The starting design is an antibody Fv modelled against a YgiT-type zinc finger domain protein from Clostridium. Its VH sits on the target's strands, while its VL spans the N-terminal loop and a helix.

Target: MFTDNRGYCEKCKKIRSYTLKEHKIVKELNIGRIEVIELSAHCLTCGELIYSEKVREKNSKEVEQAIMNLQEELEILHMLREVKTSDIIKESSDKEILEEIKSILRDKK

Starting design: VH: EVQLQQSGPELVKPGASVKISCKASGYTFTDYDMNWVKQSHGKNLEWIGLIDPDDGDTRYNQKFKGKATLTVDKSSRTAYMELLSLTSEDSAVYYCARDGESAIALNVWGAGTTVTVSS VL: DIQMTQTTSSLSASLGDRVTISCRASQDIYNSLHWYQQKPDGTVNLLIFYAKKLRSGVPSRFSGSGSGTDYSLTISNLEQEDIATYFCQQDNDSPFTFGGGTKLEIK

Here is the predicted structure of the unmutated complex.
Amino acid sequence: MFTDNRGYCEKCKKIRSYTLKEHKIVKELNIGRIEVIELSAHCLTCGELIYSEKVREKNSKEVEQAIMNLQEELEILHMLREVKTSDIIKESSDKEILEEIKSILRDKK
Amino acid sequence: EVQLQQSGPELVKPGASVKISCKASGYTFTDYDMNWVKQSHGKNLEWIGLIDPDDGDTRYNQKFKGKATLTVDKSSRTAYMELLSLTSEDSAVYYCARDGESAIALNVWGAGTTVTVSS
Amino acid sequence: DIQMTQTTSSLSASLGDRVTISCRASQDIYNSLHWYQQKPDGTVNLLIFYAKKLRSGVPSRFSGSGSGTDYSLTISNLEQEDIATYFCQQDNDSPFTFGGGTKLEIK
Repeated sequence: MFTDNRGYCEKCKKIRSYTLKEHKIVKELNIGRIEVIELSAHCLTCGELIYSEKVREKNSKEVEQAIMNLQEELEILHMLREVKTSDIIKESSDKEILEEIKSILRDKK
Repeated sequence: EVQLQQSGPELVKPGASVKISCKASGYTFTDYDMNWVKQSHGKNLEWIGLIDPDDGDTRYNQKFKGKATLTVDKSSRTAYMELLSLTSEDSAVYYCARDGESAIALNVWGAGTTVTVSS
Repeated sequence: DIQMTQTTSSLSASLGDRVTISCRASQDIYNSLHWYQQKPDGTVNLLIFYAKKLRSGVPSRFSGSGSGTDYSLTISNLEQEDIATYFCQQDNDSPFTFGGGTKLEIK
């Protein structure tokens, strides 16, 4: 969380305080689709976009986390398919198998 | 050439006040914030606060509220810091420093002003 | 307040060496990390801003790295003029805080 929101405003030609605005964006990736909230910094004086390294870095980390979450979900679904094509666990429900896989993945992390 | 020229060393008694100056040249004074930094014992650096020379707006490190007062004089392109109720803990070198276009980082520093509080 | 830690307070090296100075933040500072050089005469220069961006005019033997909470300044091919104390500083949160400094000496 940021407590100092200052950056150089190209339009004002000086350091200005900025406010953060949230945007829901969807990114289409080879492995699937992610939805993230992206922040933009806007000059409080003139409204123009301000480049802020910490805002950019936070946005990048949110995308990275969303990708990691999607990858984990796909791994769980892959494990579910392997289990259901196996004769070993024929009587368990999809929900029961999913919870077991989640438990195994949690312990390995 | 961007320069910050600080006032000379001060030798003061406990309980007194001192006002040190930082004269800017080589850039538009009102375009950048002026920061002040304390260096104790030739080592520890502490950010005191900053002032926007355009409107006089200030931000202080809470530790220095009531101790330091930041002002500017636009016509002379000079920033000032006044230190009140001096004690031996206030003996230090004090720097003014301007931030920059590409970063908030302290881009240009003055040479420092030594304040010595003698009991 | 974000605490900045430089665990090495002094460091001695030979001309031509590569040295690395570390800085750790008490929380993620999102690359809002800057490196300053203070010469023995008290002159302070900004070297690196936003963790790894080299200020114009600073020799390329200086470089910065790191992210999150762990950052480093590397000086390659050490020269006599590099005798100084090096400070990291964060400006992610007010108050802006500095590391305790690392004094570099040449053997």

Numbering is sequential along each chain and follows no antibody scheme. Binder residues carry VH or VL, and unprefixed residues are the target's. Nothing here is measured in a lab: every structure and effect is a computed prediction.

On the strands, VH D33 and VH D99 form salt bridges with R6, and VH D52 and VH D54 do so with K14. CDR-L3 runs along F2, T3 and D4. At the helix, VL Y30 nestles among K54, E57, K58 and K61 and also touches F2, while VL D28 pairs with K61 and VL K53 with E53. Each design is built on, and compared with, the best so far, called the parent.

The first design combines VH D31M, VL N31L and VL S94I. VH D31 rests on K14 and shares a backbone hydrogen bond with I15, VL N31 touches E57, and the VL S94 backbone bonds to T3. The prediction is a far worse binder, with no reliable pose. Hydrophobic side chains may suit these polar surroundings poorly, but no single substitution can be blamed.

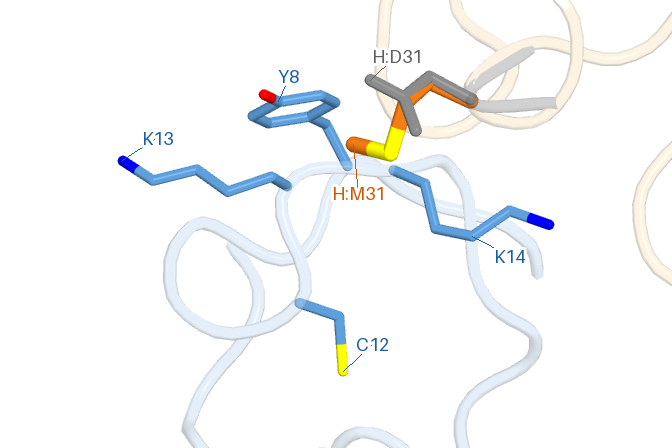
VH D31M overlaid on the parent's pose near Y8, C12, K13 and K14, with the old side chain gray, the new one orange and target residues blue. In every panel, a dashed line is a polar contact in that particular model; the text goes by what most predictions agree on, which may be fewer bonds.

Next come VH D54H and VH R59G. The aspartate pairs with K14, while the arginine pairs with D4, hydrogen-bonds to S17 and lies against the like-charged R6. Under these substitutions the interface is expected to become far weaker. The Fv has no dependable placement, plausibly because both charge pairs go at once.

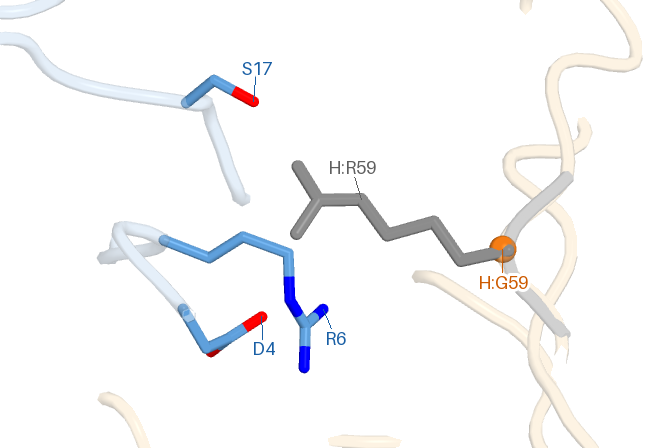
VH R59G overlaid on the parent's pose, with D4, R6 and S17.

VL N92D puts a charge on a residue that contacts F2 and bonds to K54 through its backbone. The computed effect on binding is strongly unfavorable, and the pose is uncertain. Since the shape hardly changes, the cost may lie in burying a carboxylate against F2, between VL D91 and VL D93.

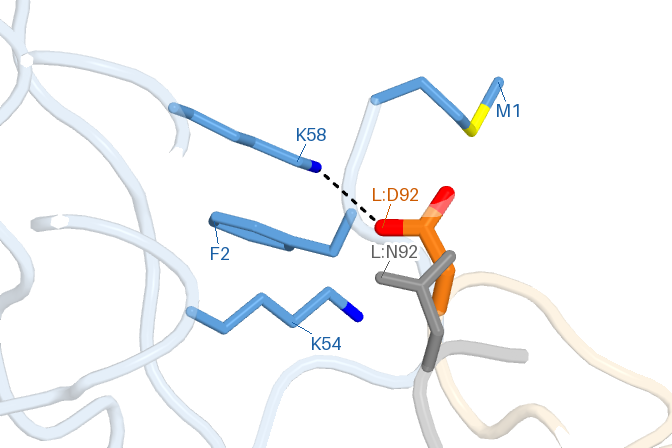
VL N92D beside M1, F2, K54 and K58.

VH D33A removes one of the acids paired with R6. In predicted binding it falls far below the parent, and no trustworthy pose emerges. In this background, R6 seems to need that carboxylate.

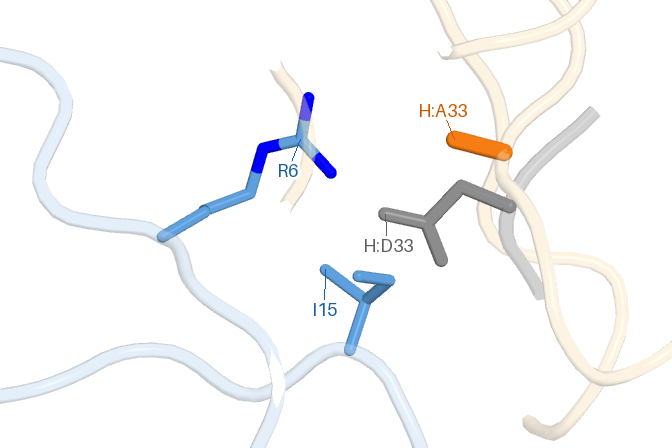
VH D33A with R6 and I15.

VH R59L replaces the arginine that meets D4, R6 and S17. It appears inconsequential for modelled binding, so the parent stays. Leucine only grazes D4. The VH D99 bridge to R6 disappears, as do backbone bonds from VL D91 to K54 and VL S94 to T3, while VL N31 gains contact with E53. Relief of repulsion near R6 may offset the losses.

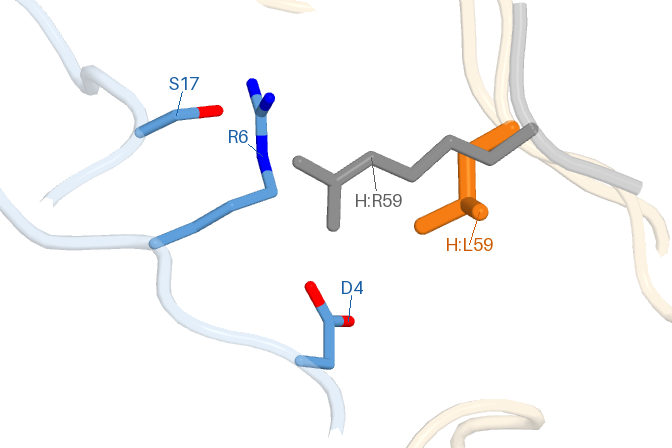
VH R59L among D4, R6 and S17.

VH D54E, VL N31R and VL Y50K alter residues that pair with K14, touch E57 and lean on E53, respectively. The result is a far worse predicted binder that cannot be placed with confidence. The new charges look complementary, so reach or lost aromatic packing may matter more, though the three effects cannot be separated.

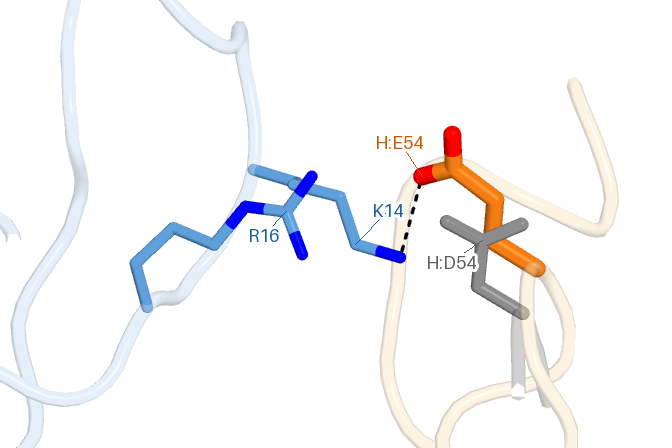
VH D54E near K14 and R16.

VL S32A takes the hydroxyl from a serine that just brushes K54. The modelled interface becomes weaker, and its pose is unresolved. So marginal a contact does not explain the loss.

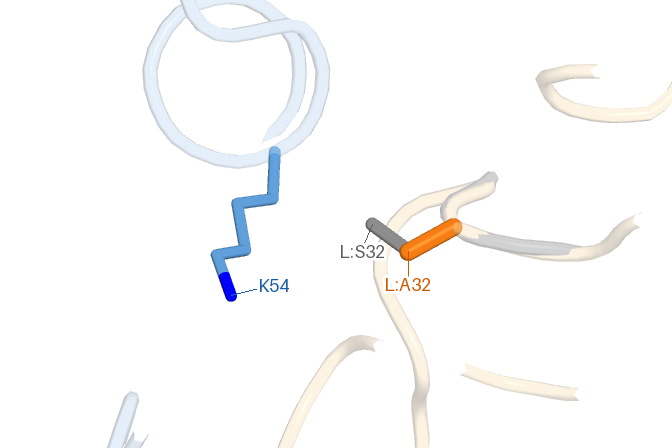
VL S32A overlaid on the parent's pose beside K54.

VH D99Y, VL N92L and VL F96A replace an acid paired with R6, the asparagine at F2 and K54, and a ring resting on D4. Their predicted effect is strongly unfavorable, with no settled pose. Losing a charge partner for R6 is a plausible cause, but either VL substitution could contribute.

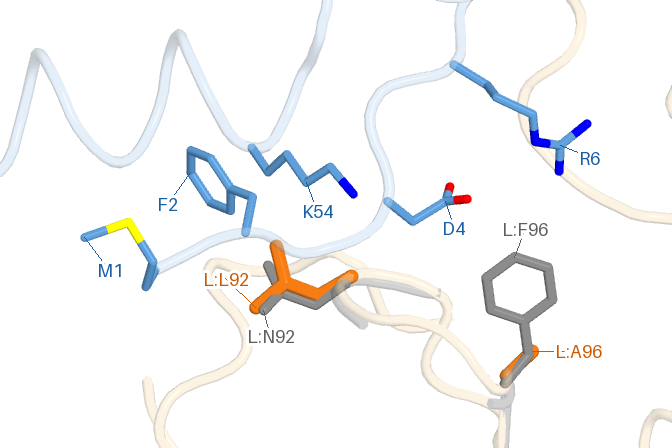
VL N92L and VL F96A overlaid on the parent's pose, with M1, F2, D4, R6 and K54.

VL D28K reverses the charge that pairs with K61. It underperforms the parent in computed binding and yields no reliable pose. Lysine facing lysine probably turns an attraction into a repulsion.

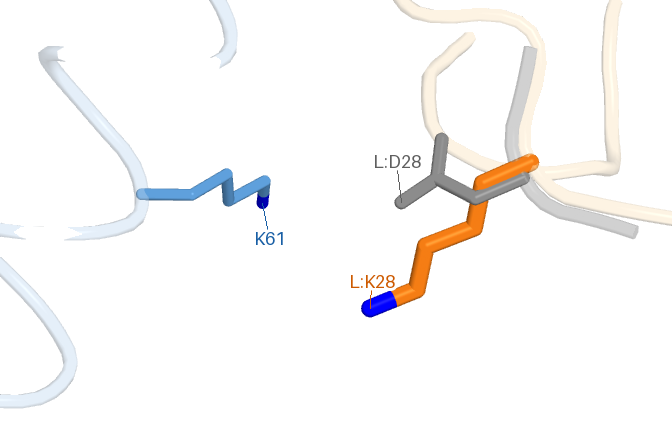
VL D28K and K61.

VL F96N exchanges the ring against D4 for a small amide. It appears highly detrimental to predicted binding. With the placement uncertain, the cause is unclear; the amide may lack good hydrogen-bonding partners in the space the ring leaves.

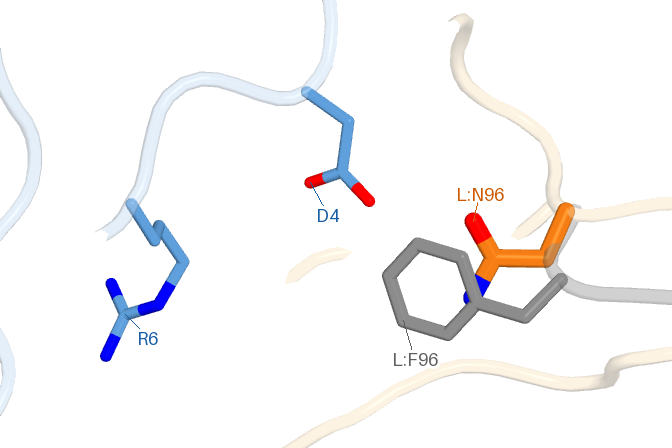
VL F96N near D4 and R6.

VH D33E lengthens an acid paired with R6 by one methylene. The prediction is a better binder, and this design becomes the parent. Glutamate keeps the salt bridge and also packs against R6, suggesting that its reach fits better. The gain comes despite losing the VH D99 bridge to R6 and the backbone bonds from VL D91 to K54 and VL S94 to T3.

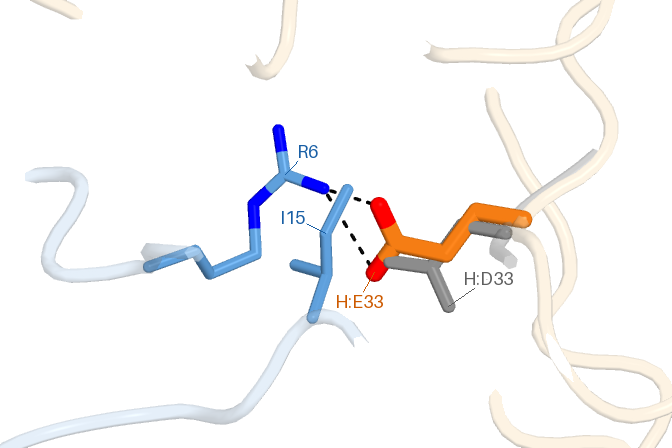
VH D33E with R6 and I15.

VH E33A and VH I104P then replace that glutamate and an isoleucine that also lies against R6. Under this pair the interface is predicted to become stronger, and both are carried forward. Alanine scarcely reaches R6, proline settles on I15, and VH D99 regains its bridge to R6, although VH D52 loses its own to K14. Alanine at VH 33 is very costly in the starting design, so its tolerance here seems to depend on the proline, which may shape CDR-H3 so that VH D99 can serve R6.

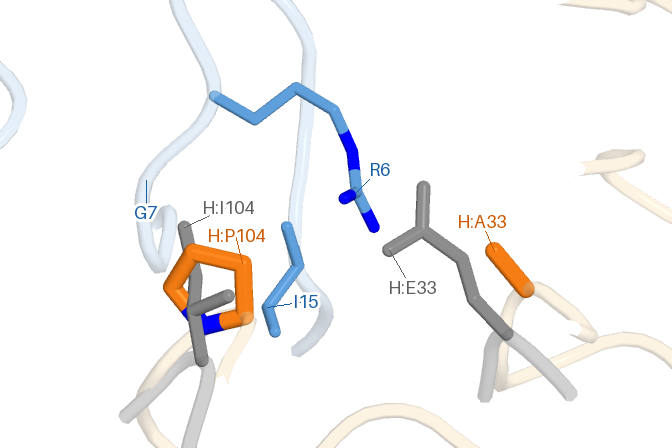
VH I104P and VH E33A with R6, G7 and I15.

The following design makes VH S102K, VL N31K and VL S32A. In the parent, VH S102 skims Y8 and I15, VL N31 contacts E57, and VL S32 skims K54. The computed effect is favorable for binding, and all three join the parent. VH K102 lies against Y8, VL K31 adds a salt bridge to E57, and VL A32 packs against K54. Elsewhere VH D52 pairs with K14, VH D54 pairs with R16, and VL S94 recovers its bond to T3. The lysines plausibly help through reach and charge, but neither is tested alone. VL S32A, harmful by itself earlier, may be useful here or merely tolerated.

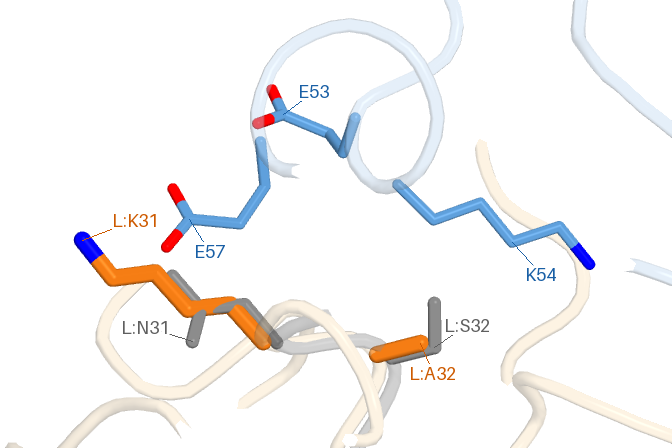
VL N31K and VL S32A with E53, K54 and E57.

VL N92P constrains the position that touches F2 and offers its backbone to K54. It roughly matches the parent in predicted binding and is not kept. Proline holds the F2 contact and trades the K54 bond for one to the T3 backbone. VL D91 gains a salt bridge to K54 and VH R59 packs against D4, so the exchanges may simply balance.

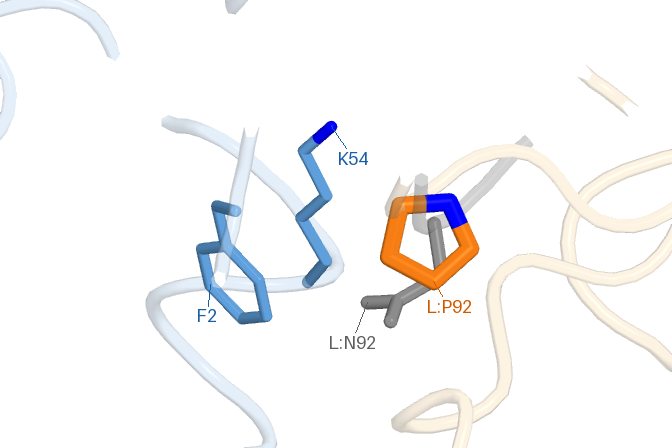
VL N92P beside F2 and K54.

VH D31Y and VH A103Y enlarge residues that only graze K14 and I15, while VL Y30I replaces the ring set among F2, K54, E57, K58 and K61. The set appears highly detrimental to modelled binding. The new tyrosines stay peripheral, isoleucine keeps F2, K54 and E57 but misses K58 and K61, and VL S94 loses its bond to T3. Reduced coverage of the helix is the likeliest reason, though it is not isolated.

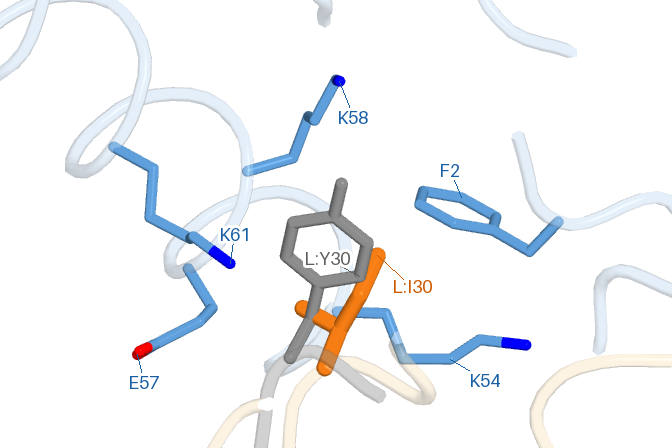
VL Y30I among F2, K54, E57, K58 and K61.

VH D99M, VL D91E and VL N92Q come next. VH D99 pairs with R6 and touches I15, both VL residues bond to K54 through their backbones, and VL N92 also meets F2. This is a far worse predicted binder, without a credible pose. With alanine at VH 33, methionine removes the remaining acid paired with R6, a likely cost, although the longer VL side chains may also interfere.

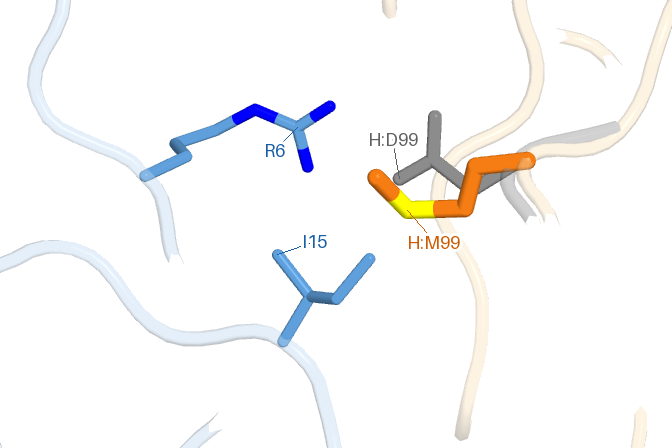
VH D99M overlaid on the parent's pose, with R6 and I15.

VL F96G removes the side chain resting on D4. The computed interface becomes stronger, and the substitution is kept. Glycine makes no lasting target contact, but VH L50 now packs against R6, VH D52 pairs with R16, and VL N92 gains a backbone bond with T3. The vacated space may let the partners settle together. Small size alone is no explanation, given the earlier result for VL F96N; glycine's flexibility or the changed parent could account for the difference.

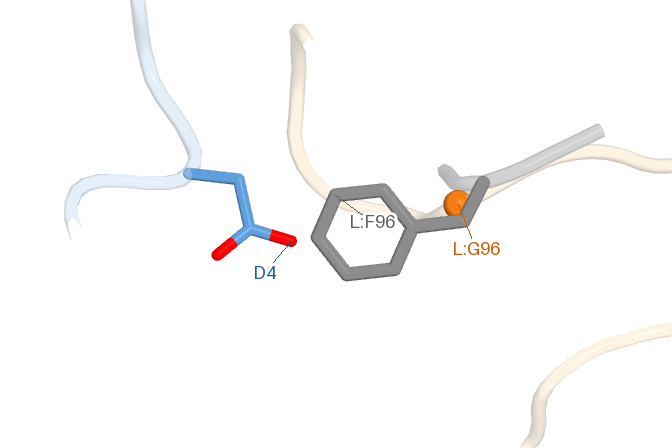
VL F96G and D4.

VL D91S and VL S94D change residues whose backbones bond to K54 and T3, respectively, with the serine also touching D4. The predicted effect is about neutral, and the parent stays. Both backbone bonds survive, as suits contacts that need no particular side chain. VL D94 still touches D4, now bringing like charges together, and a new bond from VH R59 to the N5 backbone may compensate.

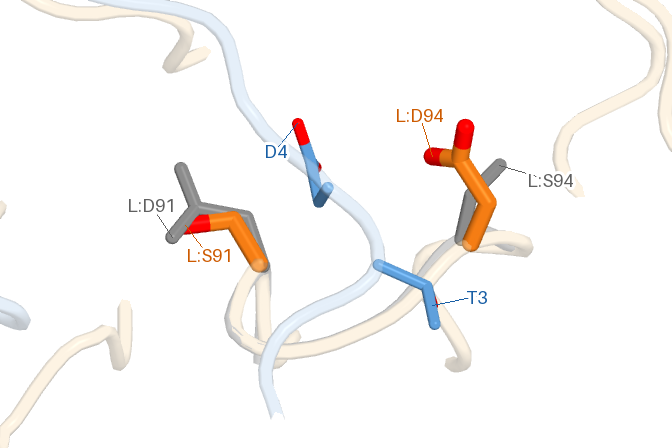
VL S94D and VL D91S with T3 and D4.

The best design overall is the one that adds VL F96G, and it is predicted to bind far better than the start, with a confidently modelled interface. It carries VH D33A, VH S102K, VH I104P, VL N31K, VL S32A and VL F96G.

Final design: VH: EVQLQQSGPELVKPGASVKISCKASGYTFTDYAMNWVKQSHGKNLEWIGLIDPDDGDTRYNQKFKGKATLTVDKSSRTAYMELLSLTSEDSAVYYCARDGEKAPALNVWGAGTTVTVSS VL: DIQMTQTTSSLSASLGDRVTISCRASQDIYKALHWYQQKPDGTVNLLIFYAKKLRSGVPSRFSGSGSGTDYSLTISNLEQEDIATYFCQQDNDSPGTFGGGTKLEIK

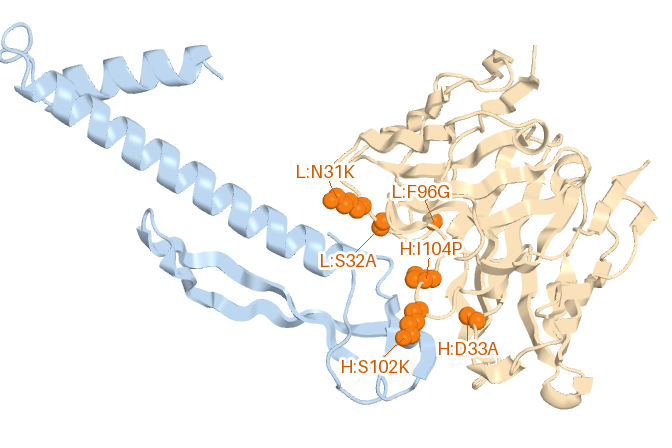
The whole final complex, with the target pale blue, the binder pale orange and side chains that differ from the start as orange spheres.

On this target's basic strands, the predictions favor acids: VH D99 for R6, VH D52 for K14 and R16, and VH D54 for K14. Around them, the best design packs VH P104 on I15, VH K102 on Y8 and VH L50 on R6. VH 33 does better as glutamate than aspartate in the starting loops and accepts alanine only alongside the proline, while VH 59 tolerates leucine where tested.

At the helix, the favored arrangement is a broad aromatic at VL 30, flanked by complementary charges: VL D28 for K61, VL K31 for E57 and VL K53 for E53, which VL Y50 also contacts. The N-terminal loop is held largely through backbone bonds involving VL 92 to 94, with asparagine or proline suiting VL 92 and glycine preferred to phenylalanine at VL 96 in the later background.

The predictions argue against leaving R6 without a well-placed acid, reversing the charge at VL 28, or introducing aspartate at VL 92 or asparagine at VL 96, and more tentatively against shrinking VL Y30. Two alanine substitutions that hurt alone end up in the best design, so each verdict is safest for the parent in which it is computed.